Changing a minibinder against an Exiguobacterium histidine phosphatase family protein

A tyrosine projects from a helix of the target, a histidine phosphatase family protein from Exiguobacterium, and side chains from the starting binder's second and third helices gathered around it. All structures and outcomes here were computed rather than measured, with each effect judged by comparing predicted interfaces.

Target sequence: MTTIYFVRHAESPKTDLSERTRGLTDAGQMAAARVSRFLTTEKIDFFYSSPYQRSLLTIEGAARSLGQAIRIDENLRECVFSGQNQTMPQTDVYPLVRQMFADHTFSHDGSETFRSCQHRGIKILMAILQEHEGKRIVIGTHGMIMTAMLHHFDAMYDFYFLQQTTKPDIYKLQFKNTELVLISKHPLHLQN

Starting binder sequence: MSEAERLIRLAEDAADTLDGLREAFAEVIEYYNSEGITRSERRRLRAALNDVKRRLERVEEREQ

The two are predicted to dock like this:
């Protein structure tokens, strides 16, 4: 059994910073501390993350506490919602994401498609499973790409599932080789 | 009554409003993601989740 912890990053400001460099809000930093308290008890062997600052900041406390480096992979970055990859208002993101789930080949204004985002996420996930069989791995990532990777295993993980996830959120996955055999959500909201 | 049966009824009884259907989806999907769920329970809850999604789509279209 190989164990994967998908970690959706904590709350990030929607201001004029670029997608790569946006940090966390004060509330996001407090929630990242709760993520660290949970993950430090889970005997994590390896940490992977999106290159985006908000993802790194969400898991770095746990990695530091366990004396581990974070392995960065571009394939774990958020779905690209525009060709310029700049922060978009939620009122523009919501209908775009809804359309991308409704039509996996849809692209607008240089966005990725759902299929492209899913493909690169699954590519890195399969590489991690093959390299680290029997290990426990944290993968810091984002809402859309996390959902796209889960969708590969069960189509119930779609647009409405994404709307129910929080920032941060943690899903524990257990694999037999590359077959997903168990998924559970860690209840961060019940954690002190 | 089983937790799966309770959640199926909760979804059936949910109000056809955005808030009512979103709350029902959230409760059902949480159990759907639990470690204790059986294959039979997952199958039944999938049908309930799909019904809630179809109702959400209709409510969202009506409000556009």
């Amino acid at each position: 059994m190989t164990t994967i912890y998908f970690v959706r990053h904590a709350e990030s400001p929607k201001t004029d910073l670029s997608e790569r460099t946006r940090g966390l809000t004060d509330a996001g930093q407090m929630a990242a501390a709760r993520v660290s308290r949970f993950l430090t008890t889970e005997k994590i062997d390896f940490f992977y993350s999106s290159p985006y600052q908000r993802s790194l900041l969400t898991i770095e406390g746990a990695a530091r506490s366990l004396g581990q480096a974070i392995r960065i992979d571009e394939n774990l970055r958020e779905c690209v919602f525009s060709g310029q990859n700049q922060t978009m208002p939620q009122t523009d993101v919501y209908p775009l994401v809804r359309q991308m789930f409704a039509d996996h080949t849809f692209s607008h204004d240089g966005s990725e498609t759902f299929r492209s985002c899913q493909h690169r996420g699954i590519k890195i996930l399969m590489a991690i499973l093959q390299e680290h069989e029997g290990k426990r791995i944290v993968i810091g990532t984002h809402g859309m790409i996390m959902t796209a990777m889960l969708h590969h295993f069960d189509a119930m993980y779609d647009f409405y599932f994404l709307q129910q996830t929080t920032k941060p959120d943690i899903y524990k996955l257990q694999f037999k080789n590359t077959e997903l055999v168990l998924i559970s959500k860690h209840p961060l909201h019940l954690q002190n | 009554m089983s937790e799966a049966e309770r959640l199926i009824r909760l979804a059936e009884d949910a109000a056809d409003t955005l808030d009512g259907l979103r709350e029902a989806f959230a409760e059902v999907i949480e159990y759907y993601n639990s470690e204790g769920i059986t294959r039979s329970e997952r199958r039944r809850l999938r049908a309930a989740l799909n019904d809630v999604k179809r109702r959400l789509e209709r409510v969202e279209e009506r409000e556009q």

That tyrosine is Tyr160. The binder has 64 residues, so every higher number below belongs to the target, and all the others to the binder.

Trial 1 combined Tyr32Asp and Glu60His. On the second helix, Tyr32 had hydrogen-bonded to Asp154 and rested against Met156. On the third, Glu60 had formed a salt bridge with Arg98 and hydrogen bonds with Tyr94 and Tyr160. The variant ranked far worse than the start. It could not be placed reliably on the target, and neither change could be blamed alone.

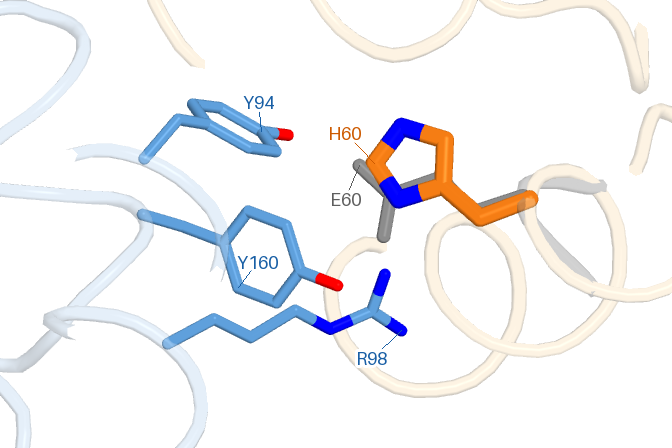
Glu60His laid onto the earlier pose near Tyr94, Arg98 and Tyr160, with the old side chain gray, the new one orange and target residues blue. The close-ups each come from a single predicted structure, whose polar contacts are dashed; the description keeps to bonds found in a majority of the models.

Trial 2 paired Phe25Asn with Tyr32Phe, which removed the hydroxyl facing Asp154. Phe25, on the second helix, had lain against Tyr160, Phe161 and Gln164. The pair scored about level with the start and was not kept. Asn25 hydrogen-bonded to the Tyr160 backbone and Phe32 stayed against Met156, so new polar contacts may have offset lost packing.

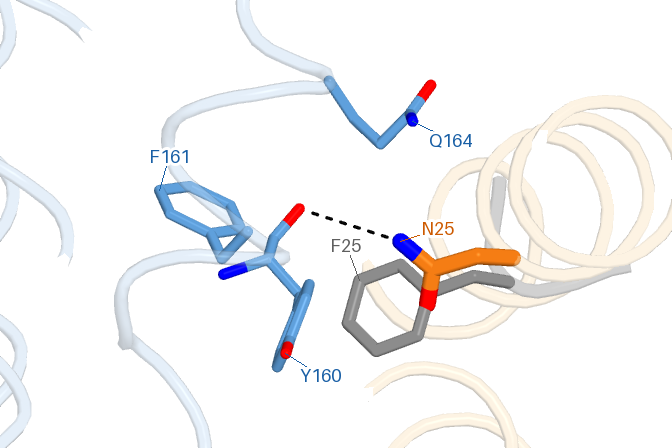
Phe25Asn beside the target's Tyr160, Phe161 and Gln164.

Trial 3 made Ile29Lys on the second helix, where isoleucine had touched Phe161. The result was expected to be a far weaker binder. No dependable complex emerged, plausibly because burying a charge against an aromatic, nonpolar surface is costly.

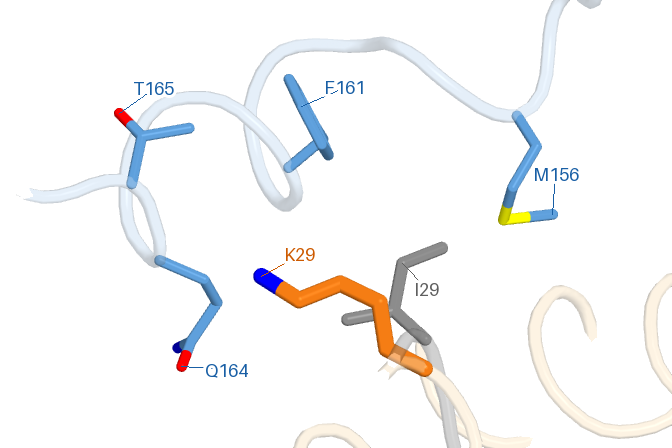
Ile29Lys near the target's Met156, Phe161 and Gln164.

Trial 4, Asn33Arg, replaced a loop residue that had leaned on Tyr157 and hydrogen-bonded to it. It scored far below the start. Its placement was uncertain, but a long, positive side chain may have fitted poorly so near Lys185.

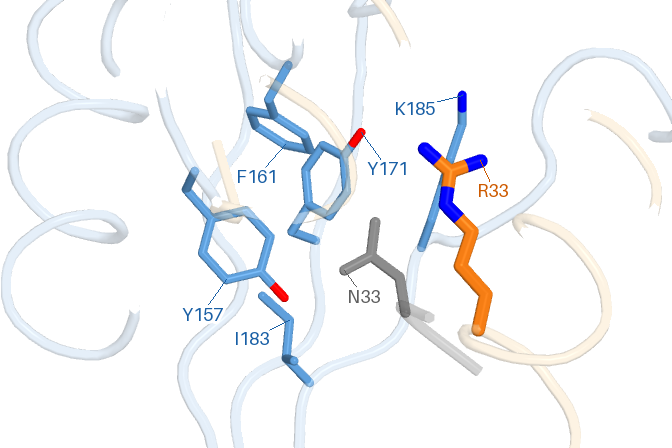
Asn33Arg laid onto the earlier pose near the target's Tyr157, Tyr171 and Lys185.

Trial 5 introduced Ala26Lys at a second-helix position that touched Gln164. It ranked better and became the best design so far. Lys26 still met Gln164, while the binder's Arg22 gained a hydrogen bond to Tyr94 and Glu35 lost contact with Leu182. The benefit may have come from a small shift in how the binder sat.

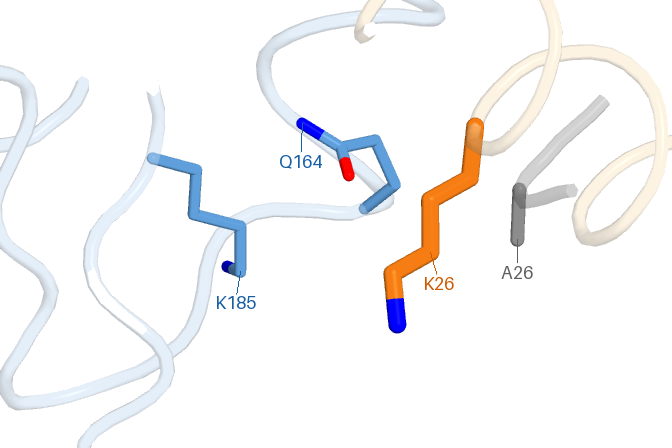
Ala26Lys beside the target's Gln164 and Lys185.

Trial 6 applied Arg22Asn and Lys26Glu to that design, altering the second-helix residues that met Tyr94 and Gln164. Together they were expected to hurt greatly. No reliable arrangement was found. The pair made this stretch much more negative, a possible cause, though their effects could not be separated here.

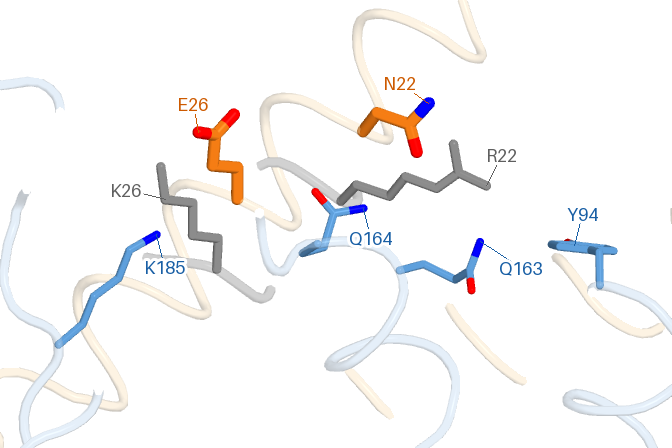
Arg22Asn and Lys26Glu near the target's Tyr94, Gln164 and Lys185.

Trial 7 made Arg22Glu alone, replacing the hydrogen-bond partner of Tyr94. It ranked far worse than the best design so far. With no trustworthy complex to inspect, the charge reversal was a plausible cause, and the hydrogen bond itself need not have mattered.

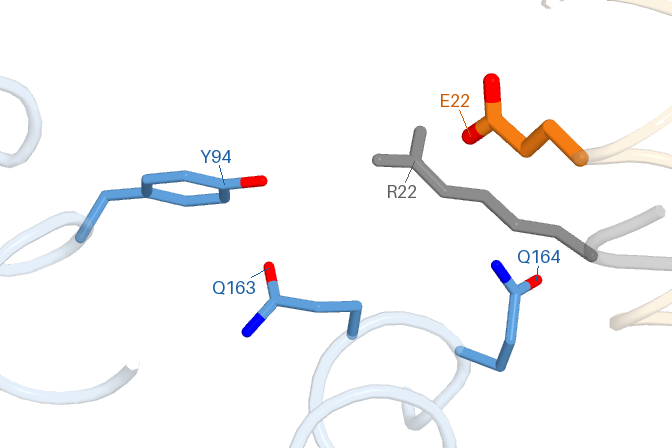
Arg22Glu near the target's Tyr94, Gln163 and Gln164.

Trial 8 joined Phe25Gly to Lys53Asn. Phe25 had covered Tyr160 and Phe161, while Lys53, on the third helix, had lain along Tyr160 and formed a salt bridge with Asp158. The variant scored far below the best design so far. Gly25 only grazed Gln164, and Asn53 still touched Tyr160 but lost the salt bridge. Either loss, or glycine's tendency to loosen a helix, could have contributed.

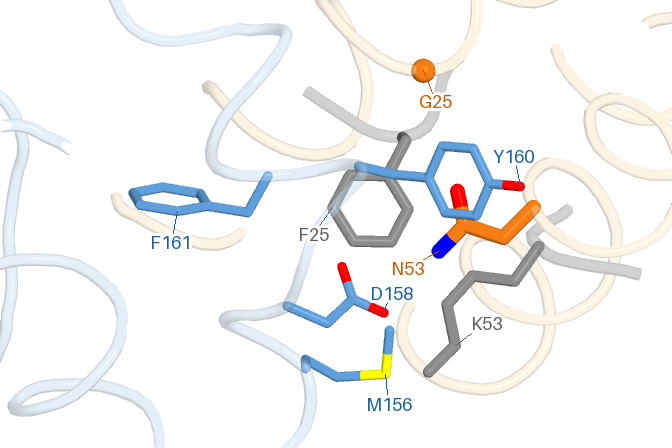
Phe25Gly and Lys53Asn beside the target's Asp158, Tyr160 and Phe161.

Trial 9, Phe25Met, swapped the ring against Tyr160 and Phe161 for a flexible chain. The ranking hardly moved, and phenylalanine stayed. Met25 reached only Tyr160, which apparently sufficed. Arg22 also lost its hydrogen bond to Tyr94, suggesting that this bond was dispensable.

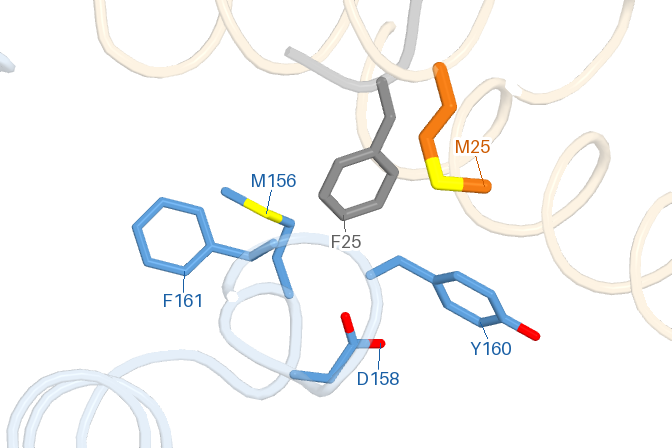
Phe25Met near the target's Tyr160 and Phe161.

Trial 10 made Glu60Arg, reversing a charge that had paired with Arg98 and hydrogen-bonded to Tyr160. It was expected to make little difference and was not adopted. Arg60 sat near the like-charged Arg98 but hydrogen-bonded to Tyr94, and the binder's Glu57 gained a bond to Tyr160. These may have compensated for the missing salt bridge.

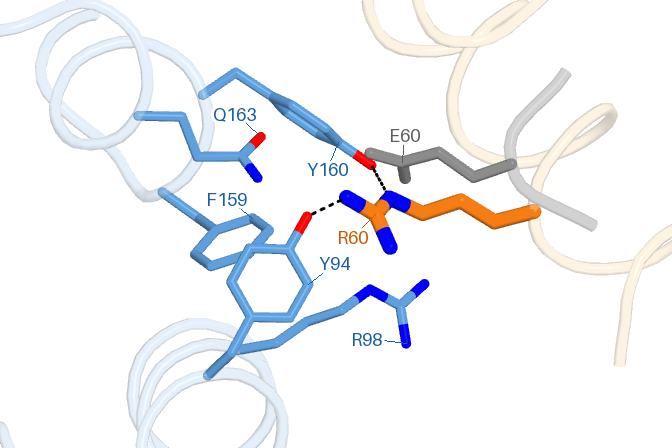
Glu60Arg among the target's Tyr94, Arg98 and Tyr160.

Trial 11 made Arg46Leu on the third helix, where arginine had formed a salt bridge with Asp154 and rested on Met156. It ranked worse. Leucine preserved the Met156 contact, so the lost charge pair was the likely cost.

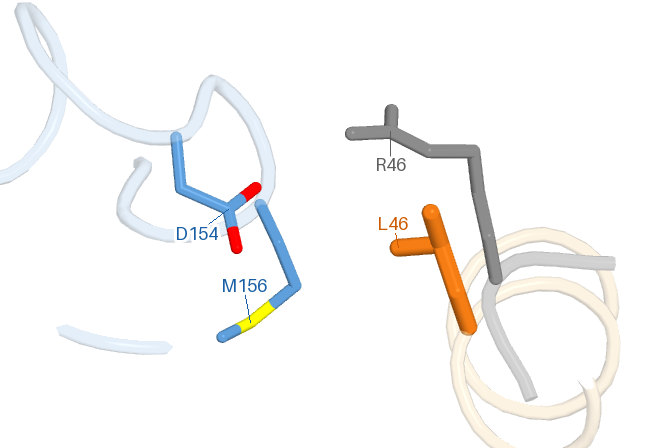
Arg46Leu beside the target's Asp154 and Met156.

Trial 12 tested Lys26Glu by itself, at the position touching Gln164. This variant was expected to be a much weaker binder than the best design so far. It had no convincing placement on the target. Since alanine and lysine were both accepted here, negative charge may have been the trouble, although the contacts did not explain why, and nearby Lys185 is positive.

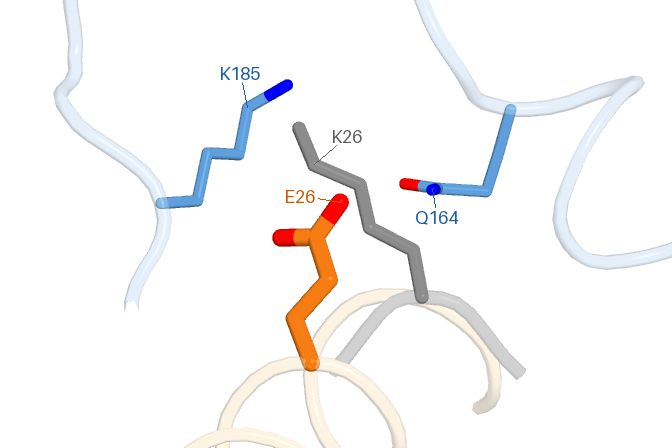
Lys26Glu laid onto the earlier pose near the target's Gln164 and Lys185.

Trial 13 combined Phe25Tyr, at the ring against Tyr160 and Phe161, with Asn33Ala, at the loop residue bonded to Tyr157. The pair scored above the best design so far, and both were carried forward with Lys26. Tyr25 kept the aromatic packing, touched Gln164 and hydrogen-bonded to the Phe161 backbone. Ala33 gave up the bond to Tyr157 but stayed against it, and its backbone bonded to that of Ser184 in a target strand. The added hydroxyl, a closer approach by the loop, or both may have helped.

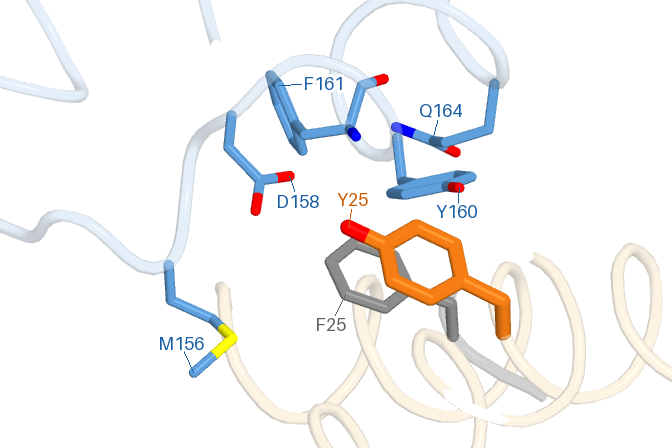
Phe25Tyr beside the target's Tyr160, Phe161 and Gln164.

Trial 14, Ala33Ile, enlarged the residue that now met Tyr157 and Ser184. It ranked about the same, and alanine was retained. Ile33 reached Tyr157, Tyr171, Ile183 and Lys185, but the backbone bond to Ser184 disappeared and Tyr32 lost some packing. The gains and losses seemingly cancelled.

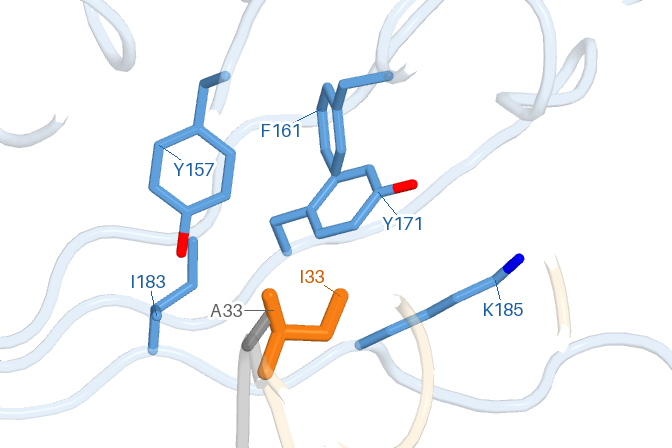
Ala33Ile among the target's Tyr157, Tyr171, Ile183 and Lys185.

Trial 15 made Ile29Met, where isoleucine had been touching Phe161 and Gln164. The change was expected to help, and it entered the best design so far. Met29 kept those neighbours and extended to Met156 and Tyr157, while Ala33 gained a backbone hydrogen bond with Lys185. A longer, unbranched chain probably filled this nonpolar patch better, without the charge that lysine had brought.

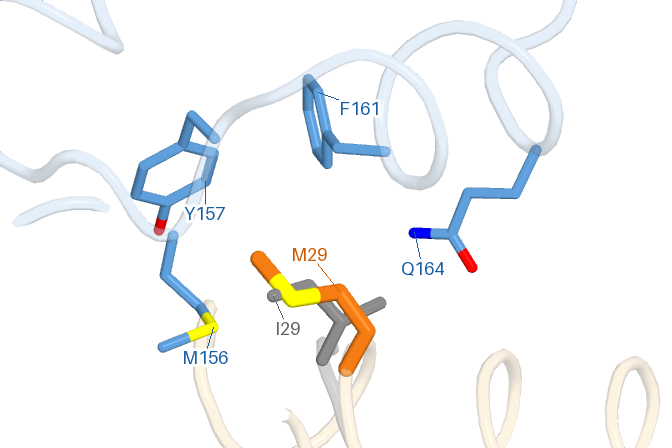
Ile29Met among the target's Met156, Tyr157, Phe161 and Gln164.

Trial 16 paired Glu27Gln with Glu57Gly. Glu27, on the second helix, had made no lasting target contact, and Glu57, on the third, had only brushed Arg98 and Tyr160. The variant scored on a par with the best design so far and was set aside. Gln27 stayed clear of the target and Gly57 skimmed Tyr160, suggesting that both positions were peripheral.

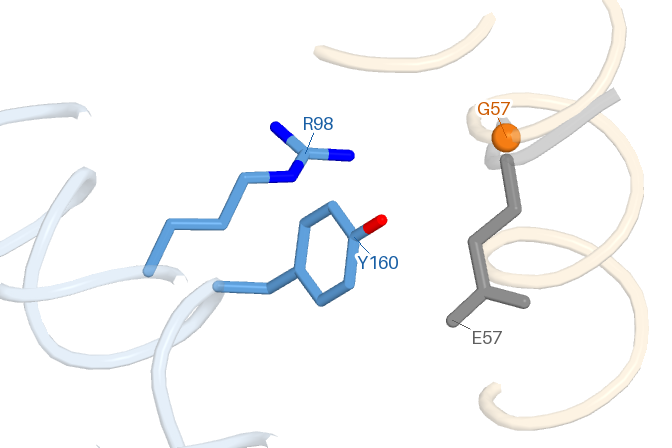
Glu57Gly near the target's Arg98 and Tyr160.

Trial 17, Met29Ala, shortened the side chain spanning Met156, Tyr157, Phe161 and Gln164. It ranked far worse. Ala29 made no persistent contact, and Ala33 came away from Tyr157. A methyl group was probably too small to fill the space.

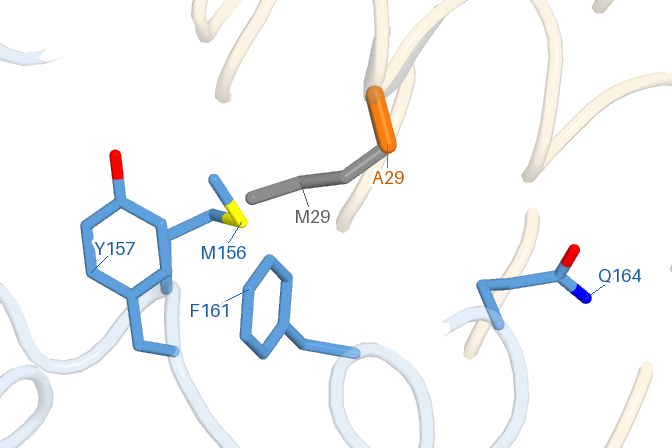
Met29Ala near the target's Met156, Tyr157, Phe161 and Gln164.

The best design overall came from trial 15 and carried Phe25Tyr, Ala26Lys, Ile29Met and Asn33Ala. It ranked far better than the start, and its interface was predicted with confidence.

Final binder sequence: MSEAERLIRLAEDAADTLDGLREAYKEVMEYYASEGITRSERRRLRAALNDVKRRLERVEEREQ

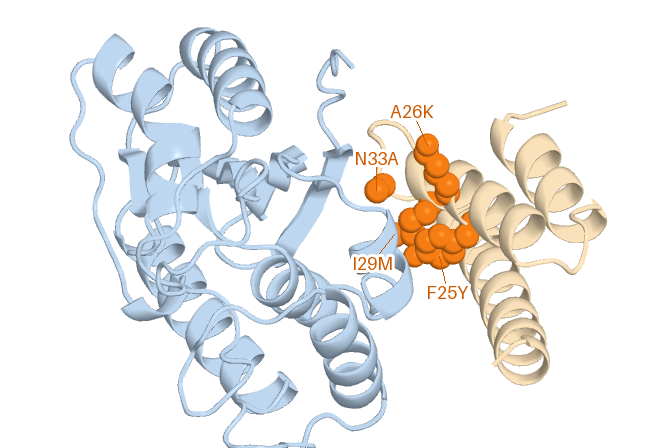
The final complex, with the target pale blue, the binder pale orange and side chains that differ from the start as orange spheres.

The predictions favored a binder that covered the target's Met156, Tyr157, Tyr160 and Phe161. Binder position 29 needed a sizeable nonpolar side chain, with methionine best among those tried and lysine or alanine very poor. Tyrosine at 25 and alanine at 33 were favored as a pair, combining packing with hydrogen bonds to the target's backbone. Both positions accepted some alternatives, but arginine at 33 was strongly disfavored.

Around that core, the predictions favored Arg46 opposite Asp154, along with Arg22 and Lys26, although these last two made no steady contact in the final complex. Glutamate at 22 or 26 was best avoided. Tyr32 beside Asp154 and Lys53 beside Asp158 looked worth keeping, though they were changed only in pairs, while position 60 tolerated even a reversal of charge.